Target, an N-acetyltransferase domain-containing protein from Maritalea (possibly one domain of it): MYSSEDTLNAIVDLDIALLKDHTEAAGDHFDRDSHRLALKERFESAEITTVWRDDRLIAYSFIWPKDDCWFVGGFAIHPKHRNAAIMGELMVQLLAHTKAGPARRVESNVYKTNQLSMDFHRKLGFEIIRENEKGVAFSQTIDVLKQHPIVRRAIKRVSRGEINGP

Starting binder, a 118-residue nanobody: QVQLQESGGGLVQAGGSLRLSCAASGYTSGIRIMGWYRQAPGKEREFVAAIFGSRGTNYADSVKGRFTISRDNAKNTVYLQMNSLKPEDTAVYYCAALVSGRAGEFYWGQGTQVTVSS

The two are predicted to dock like this:
């Protein structure tokens, strides 16, 4: 069982492992306390999905309604767990949240340098709808995403009780 | 298993107000999202409003500006304040909850009737 406080601390720890060196190499200071505060504010307006293994947070993302779509941000998967099964587990939880409104598309903005996220969106069949020098906006319908083999397999595992959220 | 109990429905004149409540019991620690749907006779059930996180909200266009969803974090209770009611708001209102670990599964309350007379 993972409290909101435990979840927040785990997200901060994962983000430090994934982002701290990149942030500081770019000349910025990574401050744990200010990062933690920003994440708490995100919890106020968005819903989080998480994937846990052996009491460690290995993946998370946020989703919220924006304009006429569901917007996904804050996407992370621990490097040692970047596989189709974990991607599917995260996606099935994200898609379950889309029942809380009428929008039928999912969108995200991804930096071109974020190879994990770029590969994830391409693998799941997202379409690029905008692009500039730094990044792309991906979009796809919920119906198409649910039909993807990675997602369909994860849906079956959830229905059989083989994977759960916290 | 989660049980949802709605209250606050009734008969009201157009322009009036009602406040619906939905109290959750059972496995409430797993509830991620709570919200309201409605179903008028001969129509499909439609989304009205939902609350997620501590105060993230989403509304159907037909109720924006007139309805407000809120949550009492301590009581596992969600409210729908309905102002400036119109005859077309007449419906059975259902509380719904999305529970973690169950893809695509909502739990539903029994519904409460709201009737708006002209």

The site combines a stretch of the target from E44 to T49, strand residues P65 and W70, and a helical face running from E89 to K99 into the loop A100 to P102, with V158 and I163 nearby. The nanobody's CDR2 meets the acidic E44 and E47, its CDR3 lies against the helix, and CDR1 and the framework fill in between. Numbering is sequential along each chain, not by an antibody scheme.

All structures and outcomes here come from computation, and none has been measured. Each step makes one or two replacements in the incumbent, the best design so far.

## Step 1: S54R

S54, in the binder's CDR2, only grazes target E44. With arginine there, predicted binding is improved, and the variant becomes the incumbent. R54 packs against E44, forms a salt bridge with it and adds a hydrogen bond between the two backbones. A long, positive side chain probably suits this acidic spot.

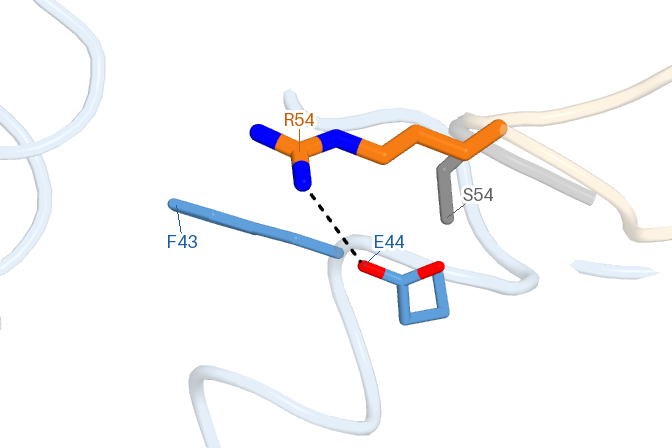
S54R beside target F43 and E44, with the old side chain gray, the new one orange and target residues blue. These views use one predicted model apiece and draw its polar contacts as dashes; the text counts only contacts that most of the models share.

## Step 2: A50V+R54Q

In CDR2, A50 lightly touches target A100, and R54 holds its salt bridge to E44. The pair reduces predicted binding and is dropped. V50 gains nothing, while Q54 keeps the packing and backbone bond but has no charge. Binder F47 and N58 also lose contact with target A100, and R55 stops packing on E44. Either the missing charge or the bulkier valine could be responsible.

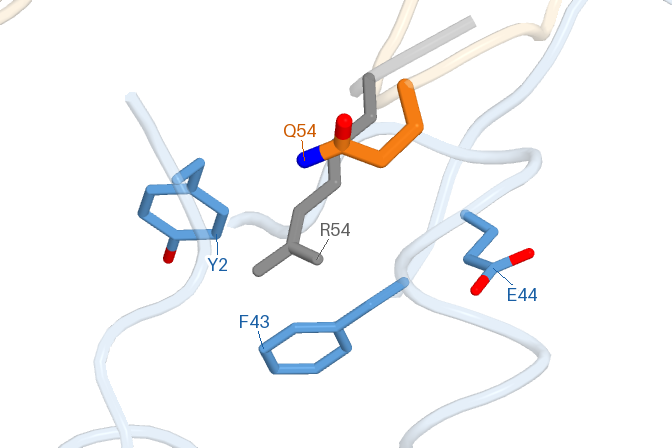
R54Q with target Y2, F43 and E44.

## Step 3: R32Y+L98I

R32 in CDR1 hydrogen-bonds to the backbones of target I48 and P166 and packs on H97. L98 in CDR3 rests against target A96, H97 and P166. Predicted binding is reduced, so the incumbent stays. Y32 keeps only the H97 contact, I98 merely brushes A96 and A100, and binder F106 leaves A100. Both positions lose interactions, and their shares cannot be separated.

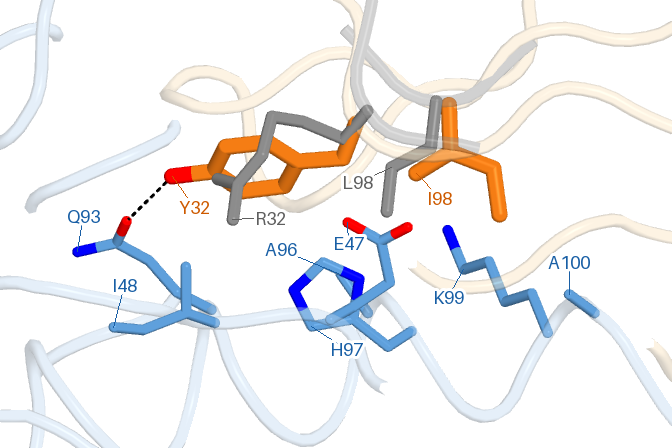
R32Y+L98I near target E47, I48, A96, H97 and A100.

## Step 4: F106W

F106 in CDR3 lies against target K99 and A100. Here predicted binding is greatly reduced, and the replacement is not kept. The variant cannot be placed reliably on the target, so there are no contacts to explain the result.

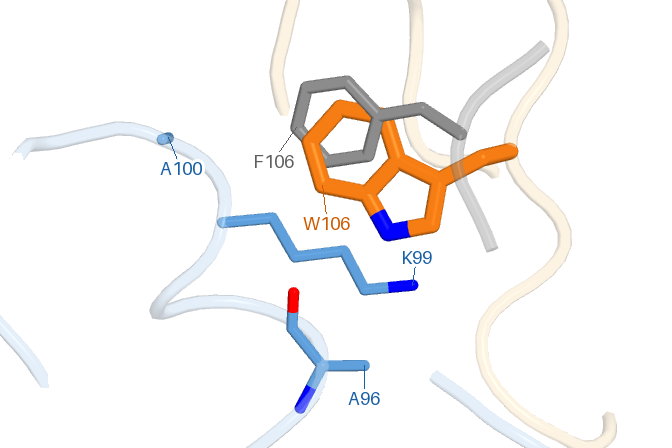
F106W laid onto the incumbent's pose, beside target A96, K99 and A100.

## Step 5: N58R

N58 in CDR2 packs on target P65 and hydrogen-bonds to the backbone of A100. Arginine sharply reduces predicted binding and is rejected. No dependable pose emerges. A short amide may be what fits here while still reaching the target's backbone.

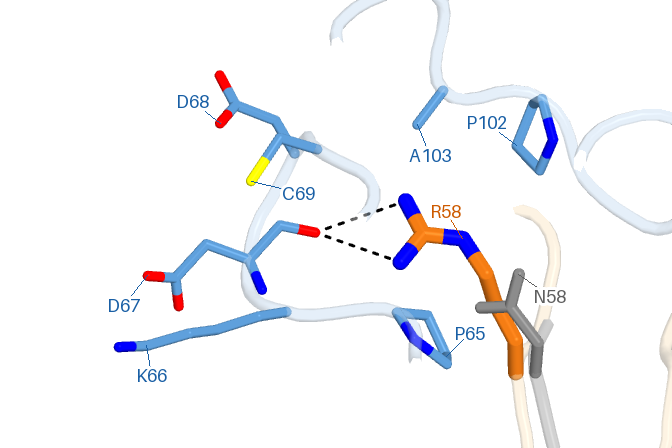
N58R near target P65, D67, D68 and P102.

## Step 6: F52I

The ring of F52 in CDR2 contacts target E47, P65, W70 and A100. Isoleucine improves predicted binding and is carried forward. I52 keeps P65 and W70 and picks up A46, giving up E47 and A100, while binder F106 also loses A100. A compact, branched side chain may fit this nonpolar patch better than a flat ring.

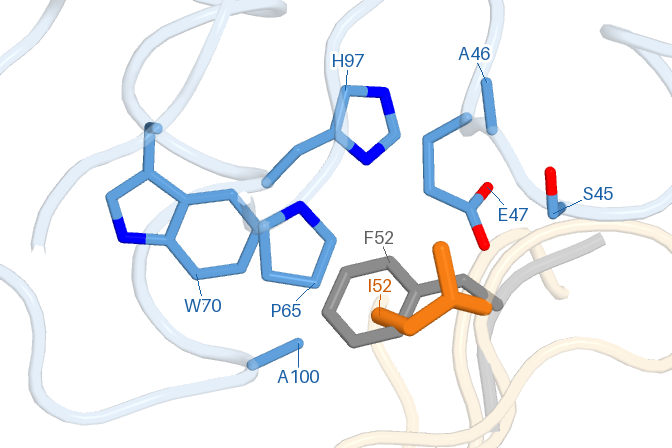
F52I among target A46, E47, P65, W70 and A100.

## Step 7: G101F

Binder G101 in CDR3 skims target V158, N164 and G165. Predicted binding is reduced, and glycine stays. F101 finds no lasting contact, so the ring probably adds bulk without burying useful surface.

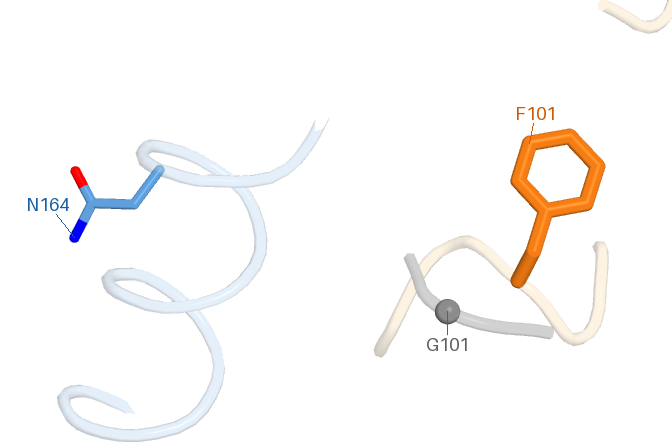
G101F near target N164.

## Step 8: N58Y+S100W

Binder N58 links to target P65 and the A100 backbone, while S100 in CDR3 barely reaches target M1. The result is a large reduction in predicted binding, and neither replacement is kept. The complex has no trustworthy pose. Another failure with a large residue at 58 is consistent with step 5, although the tryptophan may contribute.

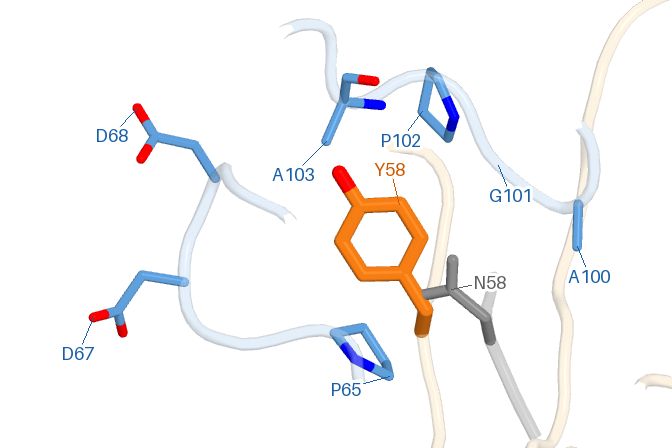
N58Y near target P65, D68, A100 and P102.

## Step 9: A103M

Binder A103 in CDR3 packs against target V158. Predicted binding is essentially unchanged, and the incumbent stands. M103 touches the same valine, so its extra length apparently buys nothing.

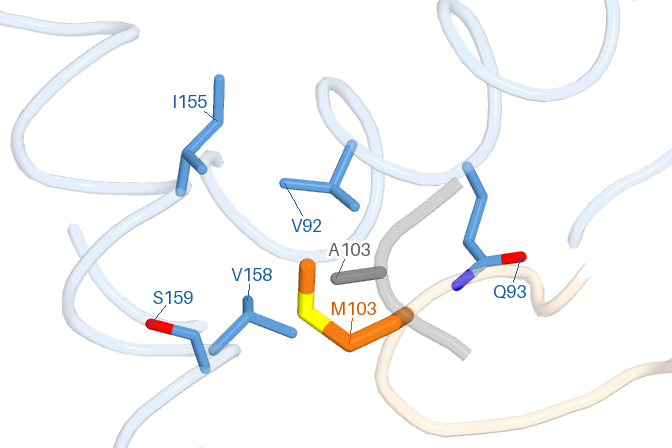
A103M near target V92, Q93, I155 and V158.

## Step 10: L98Y

Binder L98 now rests on target A96. With tyrosine, predicted binding is strongly reduced, and leucine is retained. Yet Y98 packs on A96 and H97 and hydrogen-bonds to Q93. These contacts do not explain the loss, a reminder that more contacts need not mean a better fit.

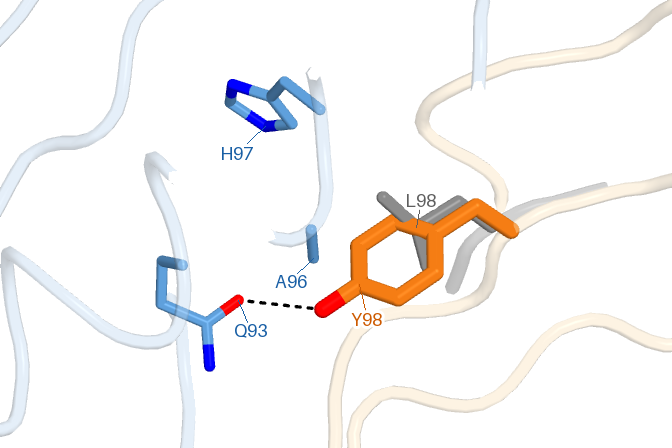
L98Y against target Q93, A96 and H97.

## Step 11: G53L+G56Q

Both CDR2 glycines bind through their backbones, G53 to target E47 and G56 to the backbone of E44. Replacing them greatly reduces predicted binding, and both are retained. The variant has no reliable pose. Glycine permits tight turns and close approach, which either new side chain might prevent.

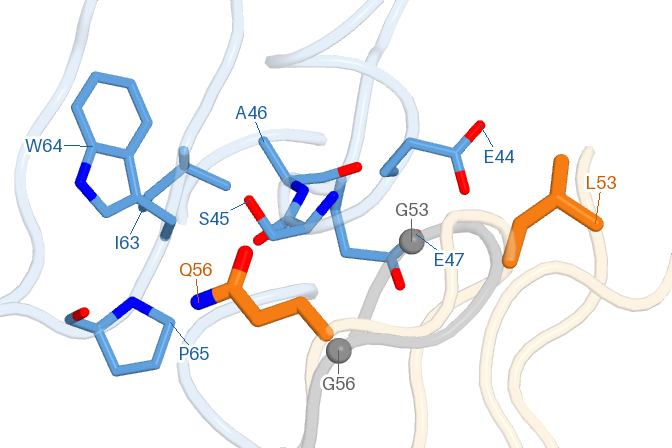
G53L+G56Q laid onto the incumbent's pose, near target E44 to E47 and P65.

## Step 12: G53K

This step alters only binder G53, whose backbone bonds to target E47. Predicted binding is again much reduced, and lysine is discarded. The pose is uncertain despite a charge that complements the nearby glutamates. Position 53 probably needs glycine's small size or its backbone freedom.

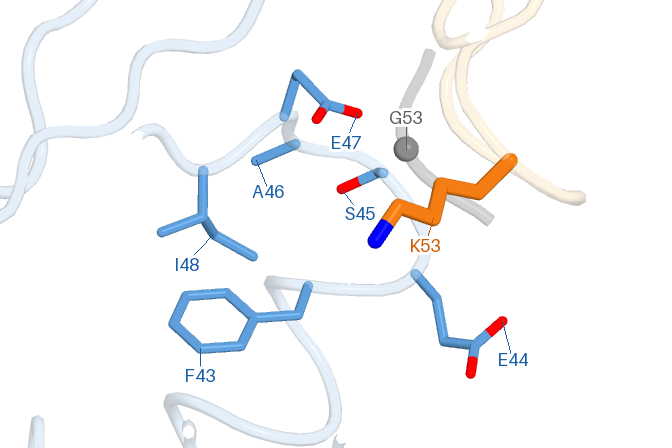
G53K beside target F43 to I48.

## Step 13: R54G

Binder R54 has backbone bonds to target F43 and E44, plus packing and a salt bridge with E44. Glycine reduces predicted binding, so arginine remains. Only the backbone bond to E44 survives. Together with step 1, this suggests that the arginine side chain itself contributes.

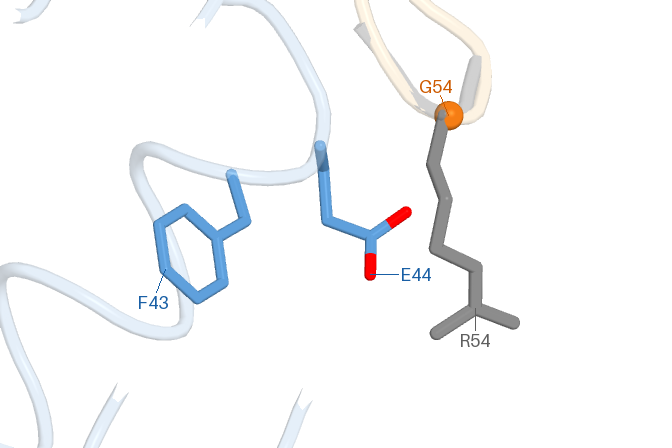
R54G beside target F43 and E44.

## Step 14: G104A+F106W

In CDR3, the backbone of G104 hydrogen-bonds to target K99, and F106 packs on the same lysine. Predicted binding is improved, making this the new incumbent. A104 trades the bond for packing on target V92 and Q93. W106 covers K99 and A100 and bonds to the A96 backbone, while the backbone of binder G101 gains a bond to Q93.

F106W alone fared badly in step 4, so context matters. Alanine may settle the loop in a way that accommodates tryptophan, but the binder has also acquired I52 since then, and G104A is never tested alone.

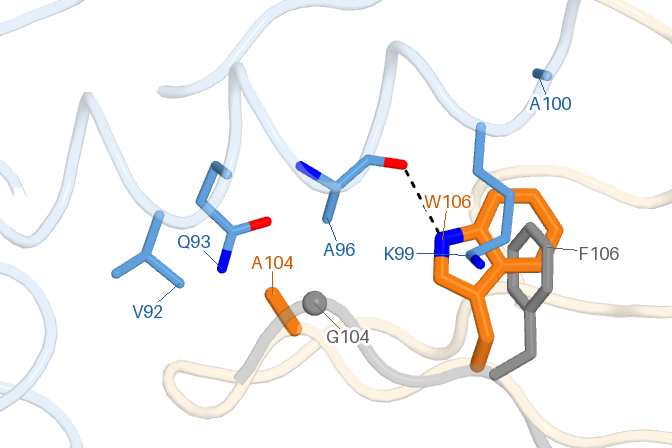
G104A+F106W against target V92, Q93, A96, K99 and A100.

## Step 15: A104V+W106L

Binder A104 sits on target V92 and Q93, and W106 engages A96, K99 and A100. This pair brings a large reduction in predicted binding and is set aside. V104 shifts to target A96 and P166, and L106 keeps only K99. Binder G101 swaps its bond to Q93 for one to G165, and G56 bonds to E44. CDR3 seems to lose its fit along the helix, through either replacement or both.

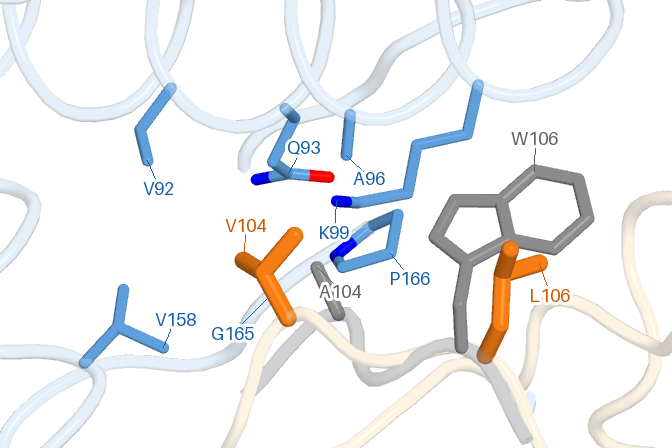
A104V+W106L near target V92, Q93, A96, K99 and P166.

## Step 16: A103M

In the current incumbent, binder A103 only brushes target V92. This time methionine reduces predicted binding, and alanine stays. M103 packs on V158 as in step 9, where it was neutral. Reaching that valine may now pull CDR3 from a better position on the helix.

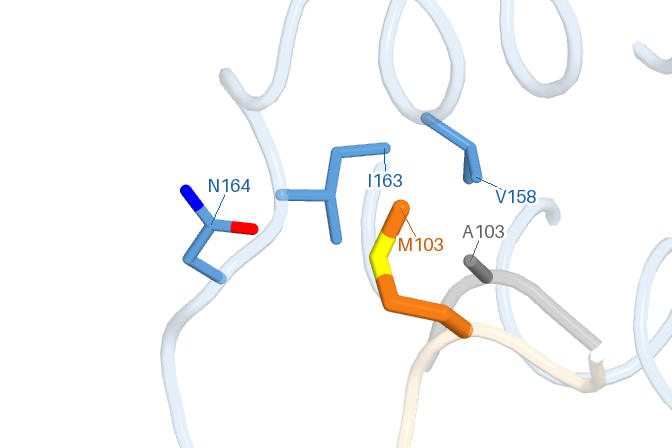
A103M near target V158, I163 and N164.

## Step 17: G101T+E105D

The backbone of binder G101 bonds to target Q93, while E105, also in CDR3, has no persistent contact. Predicted binding is about the same, and the incumbent is kept. T101 preserves the bond, and D105 stays clear of the target. Neither side chain appears to do much at the interface.

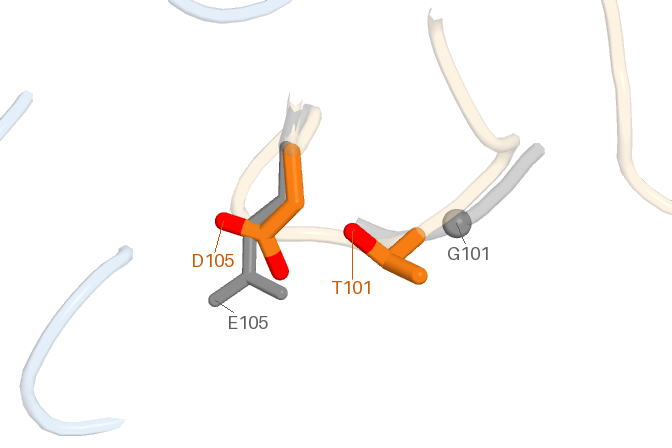
G101T+E105D, with no target residue close enough to be drawn.

## Step 18: W106E

Binder W106 packs on target K99 and A100 and bonds to the A96 backbone. Predicted binding is reduced with glutamate, so tryptophan stays. E106 packs on K99 and forms a salt bridge with it, and the backbone of binder R102 gains a bond to Q93, but the A96 and A100 contacts vanish. The charge pair apparently cannot make up for the indole's broad surface and hydrogen bond.

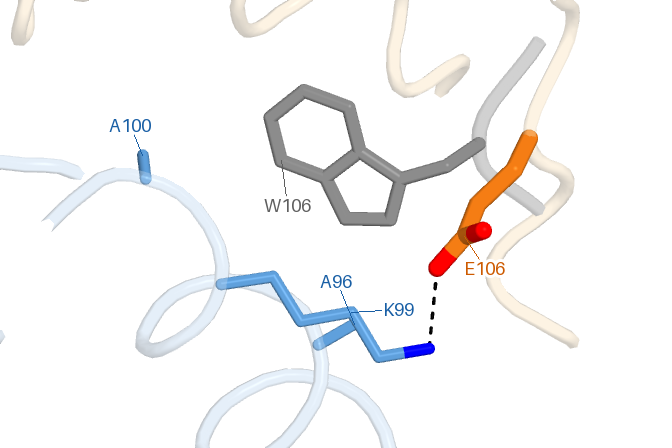
W106E beside target A96, K99 and A100.

## What the target wants

The best design carries F52I+S54R+G104A+F106W. Its predicted binding is greatly improved over the start, and its interface is modelled with confidence.

Final sequence: QVQLQESGGGLVQAGGSLRLSCAASGYTSGIRIMGWYRQAPGKEREFVAAIIGRRGTNYADSVKGRFTISRDNAKNTVYLQMNSLKPEDTAVYYCAALVSGRAAEWYWGQGTQVTVSS

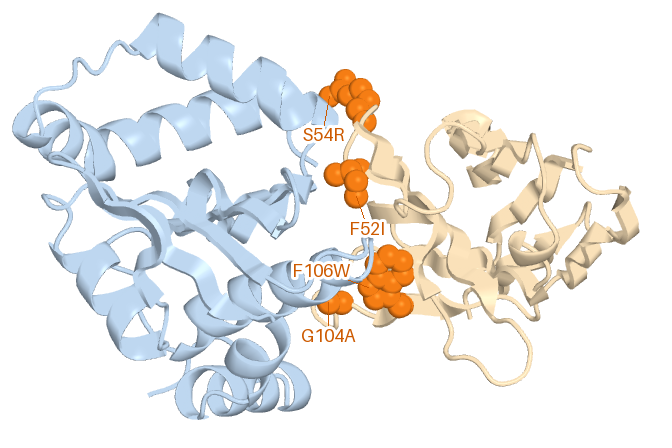
The final complex, with the target pale blue, the binder pale orange and the side chains that differ from the start as orange spheres.

At the acidic edge, the predictions favor positive charge. Binder R54 and R55 pair with target E44, and R32 pairs with E47. Beside them, they favor glycine at 53, a compact hydrophobe at 52 against target A46, P65 and W70, and the short amide of N58 bonding to the A100 backbone. Binder I33, Y37 and F47 support the interface around target H97 to P102, though no step tests them.

Along the helix, the predictions favor leucine at binder position 98 on target A96, and alanine at 104 together with tryptophan at 106, spanning V92 to A100. Positions 101 and 103 show no gain from larger side chains. The changes to avoid are a side chain at 53, bulk at 58, tyrosine at 98, and loss of the arginine at 54 or of the 104 and 106 pairing. Replacements in CDR3 are best judged in combination, since their predicted effect can depend on the rest of the binder.